# Designing a minibinder against a Nostocales serine protease

The target was a serine protease from Nostocales, an order of cyanobacteria, and may represent a single domain of the protein. Its binding site consisted mostly of strands and loops.

Target sequence: MNLLLDGNAIGTGILIHNNLLLTCNHIFTKTQVKQAWARFDYKSESNNSKINLFELDINFITQSRQYDYALLQIKGKVQPKAISINENTILDSGQEIRIIHHPRGNPVFISNLGQIMQVGEDYIDHNLKTDDGSSGAPILNNQWELVAIHQGNVGIGRNFEPGTTGAIPIRSIWSQISPHFS

Starting binder, 94 residues: SKIIKFKDLSDEQFLKLFKKEAEKKGIEVSEEDLKEALEVFRFLLKNANVELADGVISAHLTYVKNKQEGIKLPPMPKIMRDLLYGNVAPIEIN

The predicted pose of the binder on its target:
Amino acid sequence: MNLLLDGNAIGTGILIHNNLLLTCNHIFTKTQVKQAWARFDYKSESNNSKINLFELDINFITQSRQYDYALLQIKGKVQPKAISINENTILDSGQEIRIIHHPRGNPVFISNLGQIMQVGEDYIDHNLKTDDGSSGAPILNNQWELVAIHQGNVGIGRNFEPGTTGAIPIRSIWSQISPHFS
Amino acid sequence: SKIIKFKDLSDEQFLKLFKKEAEKKGIEVSEEDLKEALEVFRFLLKNANVELADGVISAHLTYVKNKQEGIKLPPMPKIMRDLLYGNVAPIEIN
């Protein structure tokens, strides 16, 4: 079988709540997307080499261009385990953070520590090292709670200090996404 | 900054790197810390496709440092299990 998935990764998604996926809206608008999948490359206790590819319903449950998020239904049944979230967390400049992502579509990469560099009303800037395919990836605090999703710095309407890039705080979108957790 | 592939490490090689990074960062690690770090390493080998070892080592050293500073956290193997099953996946097209 010839799998042509290399170079086709457009971002990173987060399993949030049972069978819902959160990511950035812009990864779908910068490329004309007709079908999409999330590839959960994990092993079960009974099958350590299994690769799990789940189609996404690209009729978004909800989305926002303003806040640059998209919430999607995963087709099929993913293991019912979701990332820990603190929607009310305080975000401060200098706060230590990590990103867990699939840069360029590679296997999972757990980053070294970075920091929040600036906090705005509906954004944060940070110094974590990212690459193409990192958009939508979870940014975690030292308690391993989701605090933001990585956005990037291309086409964003603010200036970025060298070595910094942007993310969307979960607190800014919580009221929009959480009603869909049933 | 040497990049070391996670899956290529033995238990002994992982612990050697962990101790070296701890020493480099000035973080004292106990025998219990080493045992838990090895448990996390073995868990991730069994249950995940982690690309590089340095992020895992960095994450566990942060955990050790935070505990020394009195921050209450669940056991690191539970944290990693929850992260693994909170799963981060590439989104692919066509």

The binder's C-terminal strand paired with the target's backbone at Ile10, Gly11, Gly13, Trp37 and Arg39. Its fourth helix covered target Trp144, its third helix reached target Arg98 and Asn112, and a loop ran alongside target Val108.

All structures and binding changes here were computed, not measured in a laboratory. Each mutant was built from, and compared with, the best design so far, called the incumbent.

## 1. I91T

I91T came out behind in the prediction. In the binder's strand, Ile91 had formed backbone hydrogen bonds with target Ile10 and Gly11, with nonpolar contacts reaching target Ile27 and Leu56. Threonine kept none of this and only grazed target Ala9. The smaller, polar side chain probably anchored the strand less well, and the starting design remained the incumbent.

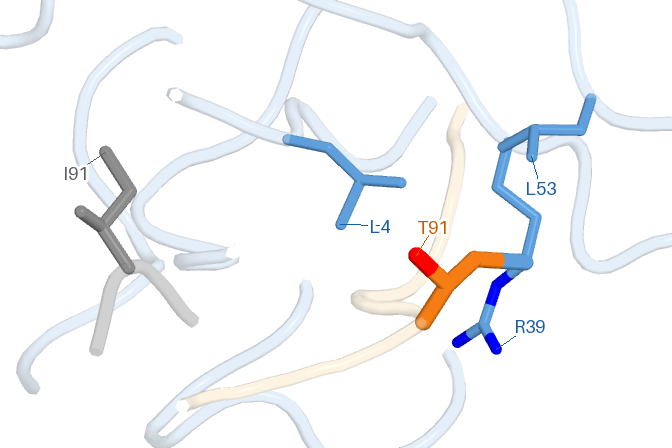
I91T near target Leu4, Arg39 and Leu53, with the old binder laid onto the new pose (old side chain gray, new orange, target residues blue). Only one of the repeated predictions is pictured each time, with dashes for its possible hydrogen bonds; the text goes by what most predictions agree on, which may be fewer bonds.

## 2. E51V

The E51V mutant was a better predicted binder. This binder loop position kept its backbone hydrogen bond to target Val108, and valine added contact with target Phe109, which binder Leu52 relinquished. A nonpolar side chain plausibly suited the aromatic ring better than a carboxylate did. The mutant became the incumbent.

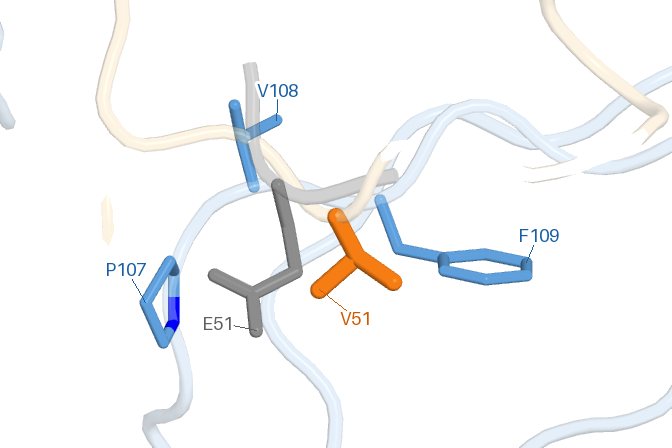
E51V beside target Pro107, Val108 and Phe109.

## 3. V88I

V88I was predicted to impair binding and was dropped. At the start of the binder's strand, both residues rested on target Ile100 and Pro138, so the extra carbon found no new partner. Elsewhere, binder Val51 lost its backbone bond to target Val108, and binder Ile91 left target Ile27. A snug site may have passed the crowding along.

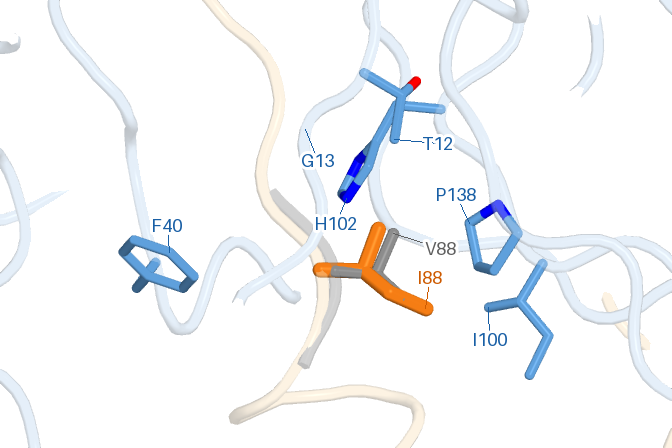
V88I among target Thr12, Gly13, Phe40, Ile100, His102 and Pro138.

## 4. P90I + N94Q

P90I + N94Q came out ahead in the prediction and became the incumbent. In the binder's strand, Ile90 retained proline's contacts with target Arg39 and His102 and also reached target Ala9, Tyr42 and Gly105. Terminal Gln94 lay against target Trp37, as asparagine had. Farther away, binder Asn47 gained target Lys43 and binder Ala48 gained target Ile110. Isoleucine's broader packing and good strand propensity offered an explanation, but neither mutation was tested alone.

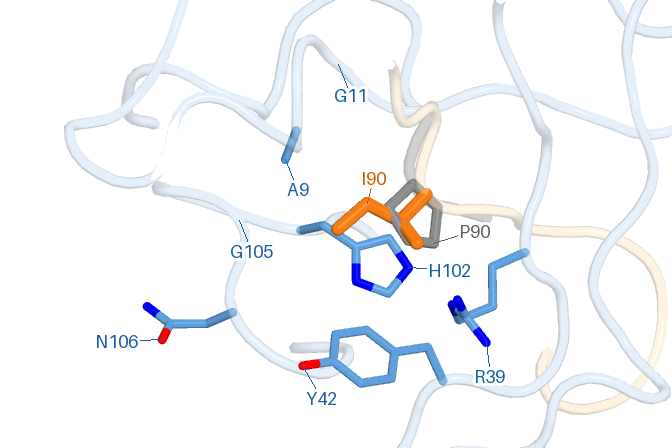
P90I with target Ala9, Gly11, Arg39, Tyr42, His102, Gly105 and Asn106.

## 5. I90V

I90V left predicted binding about the same. Valine kept the strand's backbone bond to target Arg39 and its packing with target Tyr42 and His102, but no longer reached target Ala9 or Gly105. Those outer contacts therefore seemed dispensable. The incumbent kept Ile90.

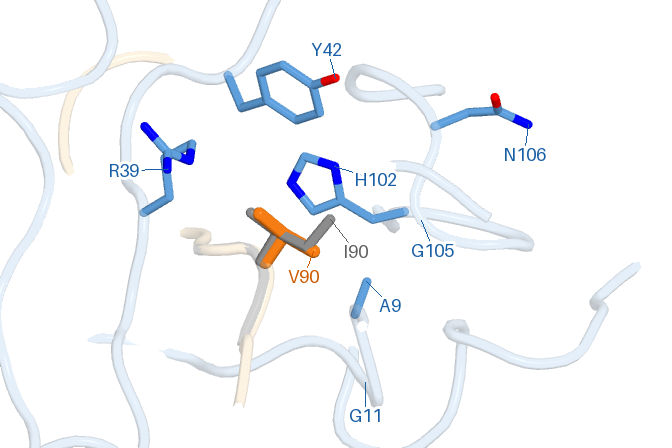
I90V with target Ala9, Gly11, Arg39, Tyr42, His102, Gly105 and Asn106.

## 6. N87Q

With N87Q, the prediction came out level. At the end of the binder's fourth helix, both amides donated a hydrogen bond to the backbone of target Lys81, and the main chain stayed paired with target Leu15. The longer glutamine also bonded to target Ala82, without evident benefit. Asn87 was retained.

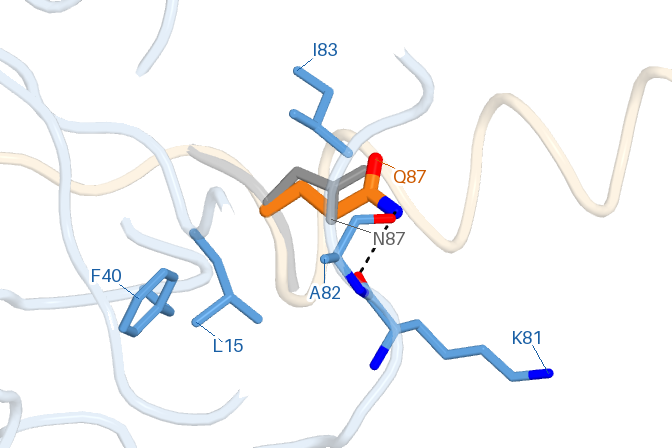
N87Q near target Leu15, Phe40, Lys81, Ala82 and Ile83.

## 7. E92Q

The calculation neither favored nor disfavored E92Q. Removing this charge from the binder's strand ended a salt bridge with target Arg39. Glutamine lay against target Asn8 and Ala9 instead, and the backbone bond to target Trp37 survived. The salt bridge was apparently replaceable, though the incumbent kept Glu92.

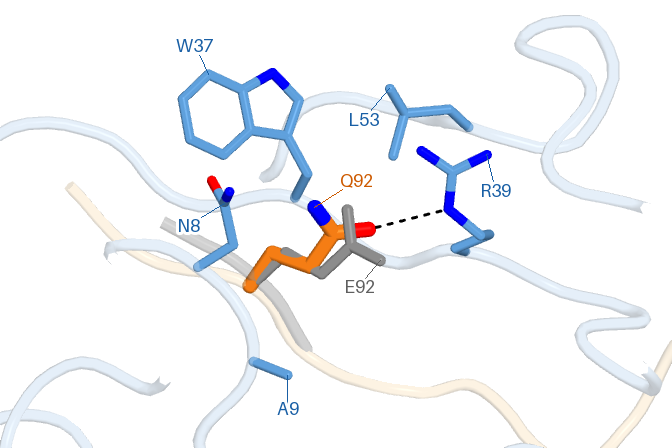
E92Q among target Asn8, Ala9, Trp37, Arg39 and Leu53.

## 8. D54N

D54N gave a poorer predicted binder and was not kept. In the binder's third helix, Asp54 had touched target Asn112 and hydrogen-bonded to the backbone of target Leu113. Asparagine made no lasting contact. Since the two are nearly the same size, the carboxylate's greater strength as a hydrogen-bond acceptor may have mattered.

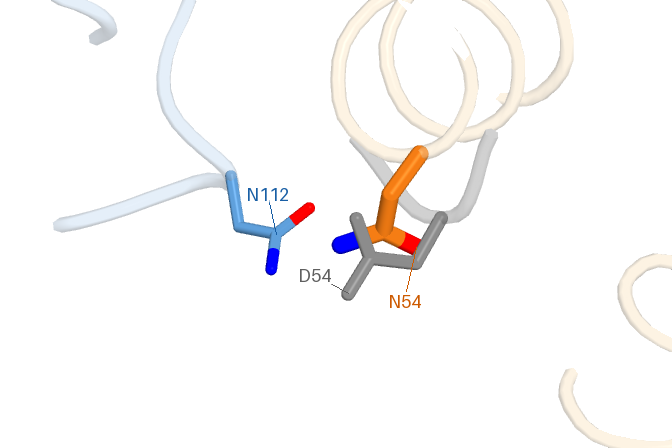
D54N near target Asn112, with the old binder laid onto the new pose.

## 9. N49D

N49D was disfavored by the calculation. Binder Asn49 had tied its loop to target Val108 and Ile110 through backbone bonds, while its side chain donated another to the Val108 backbone. Aspartate cannot donate that bond, and it moved to target Lys43 and Ser44. Losing the donor probably helped dislodge the loop. The incumbent stood.

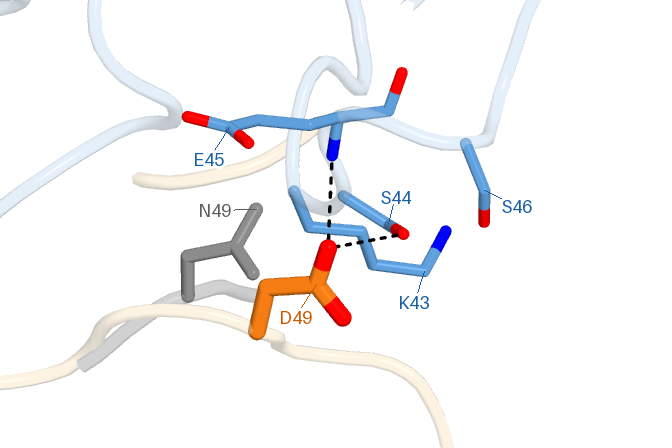
N49D near target Lys43, Ser44, Glu45 and Ser46, with the old binder laid onto the new pose.

## 10. N49W + T62A

N49W + T62A fell far behind in the prediction and was discarded. Binder Trp49 lay on target Asn106, Pro107 and Phe109 and kept the backbone pairing with target Val108, but, like aspartate, lacked asparagine's side-chain bond. In the binder's third helix, Ala62 lost threonine's hydrogen bond to target Asn142 and its contact with target Gln143. Either mutation, or both, could have been responsible.

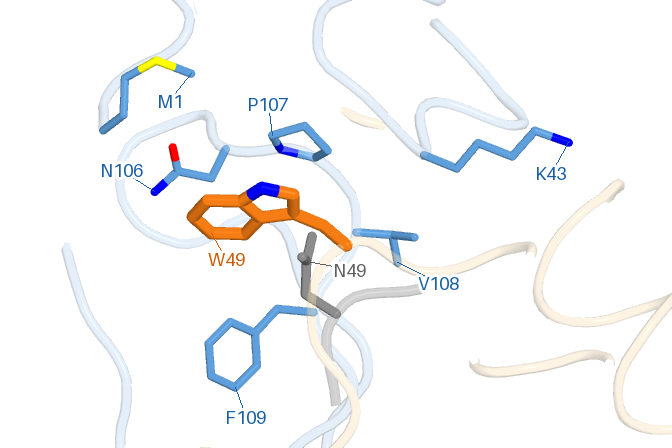
N49W with target Met1, Lys43, Asn106, Pro107, Val108 and Phe109.

## 11. N47L

N47L was predicted to impair binding severely. In the binder's second helix, Asn47 had hydrogen-bonded to target Lys43, which leucine could only lean against. Nearby binder Asn49 also lost its bonds to target Val108, suggesting that the polar contact had helped position the loop. Asn47 stayed.

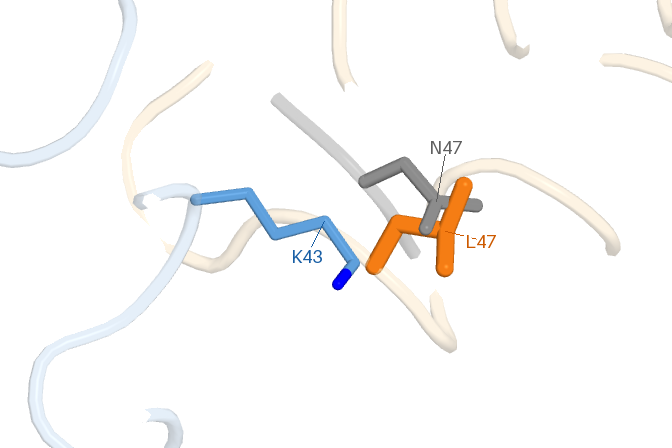
N47L beside target Lys43.

## 12. L44Q

The L44Q mutant was a much poorer predicted binder. Leu44, also in the binder's second helix, had rested on target Ile110, whereas polar glutamine found no stable partner. Binder Ala48 left Ile110 too, and binder Asn49 shifted toward target Lys43 and Ser44. A small hydrophobic cluster had probably held this region in place. The incumbent was unchanged.

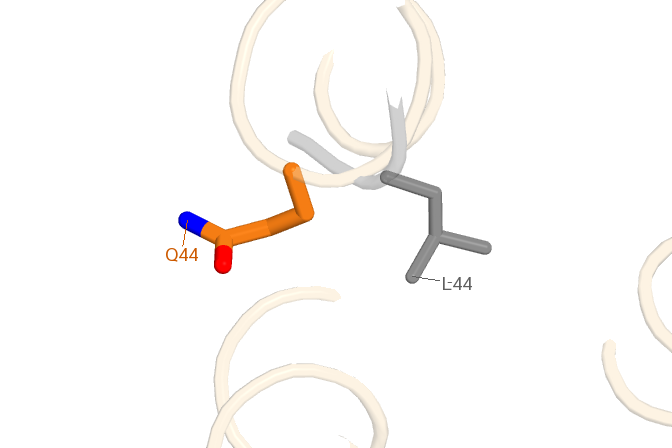
L44Q, with the old binder laid onto the new pose and no target residue close enough to draw.

## 13. A89Y

The calculation strongly disfavored A89Y. From the binder's strand, Ala89 had fitted against target Ala38 and Phe40. Tyrosine kept the backbone bond to target Gly13 and reached on to target Leu21 and Phe54, but the binder's pose shifted, and binder Asn47 and Ala48 lost their target partners. The ring was probably too bulky for the original arrangement, and Ala89 remained.

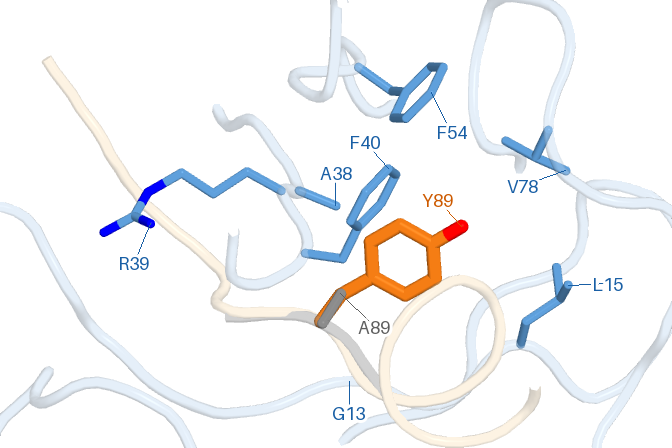
A89Y among target Gly13, Leu15, Ala38, Arg39, Phe40, Phe54 and Val78.

## 14. M76I + N87Q

M76I + N87Q came out behind in the prediction and was not adopted. In the binder's fourth helix, Met76 had packed against target Trp144, which the shorter, branched isoleucine scarcely reached. Binder Gln87 again bonded to the backbone of target Lys81 and Ala82. Because N87Q alone had been neutral, M76I was the likelier cause.

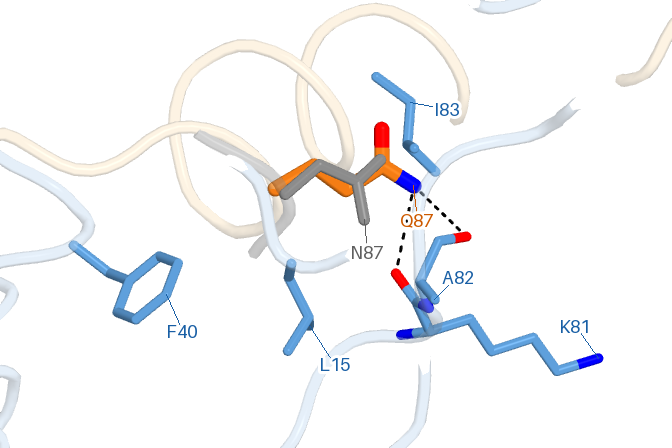
N87Q in the double mutant, near target Leu15, Phe40, Lys81, Ala82 and Ile83.

## 15. K46R + I79H

K46R + I79H produced a far poorer predicted binder. Binder Lys46 had only brushed target Lys43, and arginine held no steady contact. In the binder's fourth helix, His79 kept isoleucine's contact with target Trp144, bonded to its backbone and touched target Ser84. Meanwhile, binder Asp54 and Ser58 lost target Leu113. The local contacts did not explain so large a decline, and neither mutation was isolated or kept.

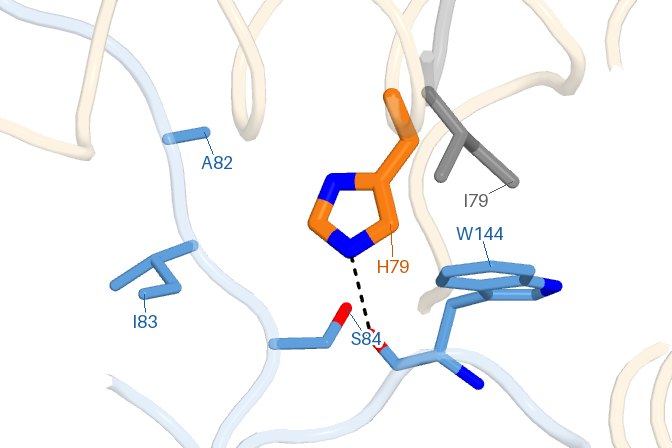
I79H beside target Ala82, Ile83, Ser84 and Trp144.

## 16. V50N

V50N was predicted to impair binding greatly and was rejected. In the binder's loop, Val50 had lain against target Ile110. Asparagine touched target Phe109 instead, and binder Asn49 lost its bonds to target Val108. As with L44Q, a polar amide seemed a poor partner for Ile110.

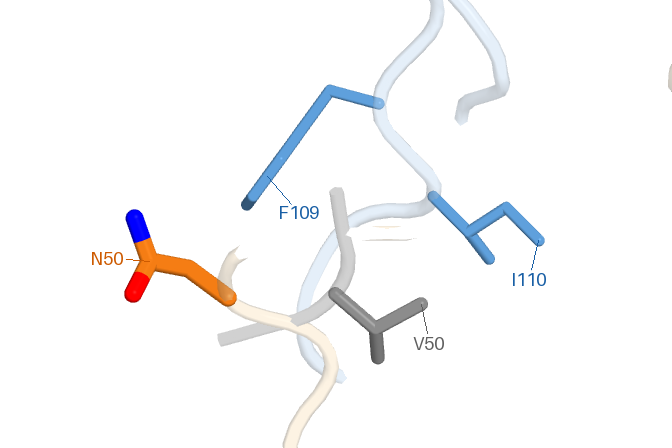
V50N beside target Phe109 and Ile110.

## The final design

The best design was the mutant from trial 4, carrying E51V + P90I + N94Q. It was a far better predicted binder than the start, with a confidently modelled interface.

Final sequence: SKIIKFKDLSDEQFLKLFKKEAEKKGIEVSEEDLKEALEVFRFLLKNANVVLADGVISAHLTYVKNKQEGIKLPPMPKIMRDLLYGNVAIIEIQ

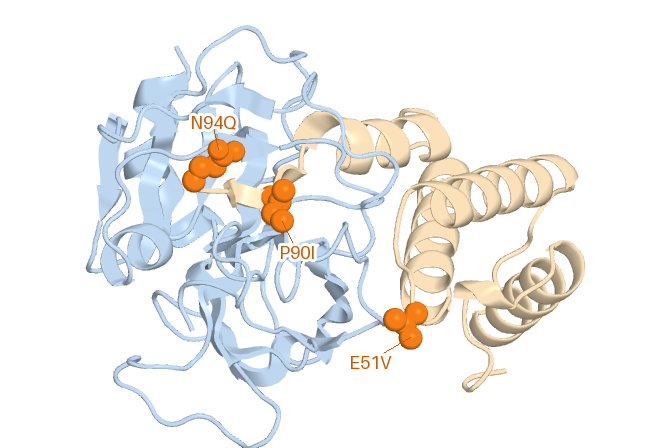
The final complex, with the target pale blue, the binder pale orange and the side chains that differ from the start as orange spheres.

## What the target wanted

The predictions favored a backbone-paired binder strand with closely fitted nonpolar side chains: valine at 88, alanine at 89, isoleucine or valine at 90, and isoleucine at 91. Extra bulk at 88 or 89 was disfavored, as was threonine at 91. Binder positions 87 and 92 tolerated glutamine.

Around target Phe109 and Ile110, the calculation favored hydrophobic binder residues at 44, 50 and 51, with polar amides best avoided at 44 and 50. It also preferred specific hydrogen-bonding groups, with binder Asn47 facing target Lys43, binder Asn49 facing target Val108 and binder Asp54 facing target Leu113.

Target Trp144 was covered by binder Met76, Ile79, Met80 and Leu83. The predictions favored keeping this nonpolar face, although the evidence came only from double mutants. Across the site, added contacts were no guarantee of better predicted binding, especially when established ones were lost elsewhere.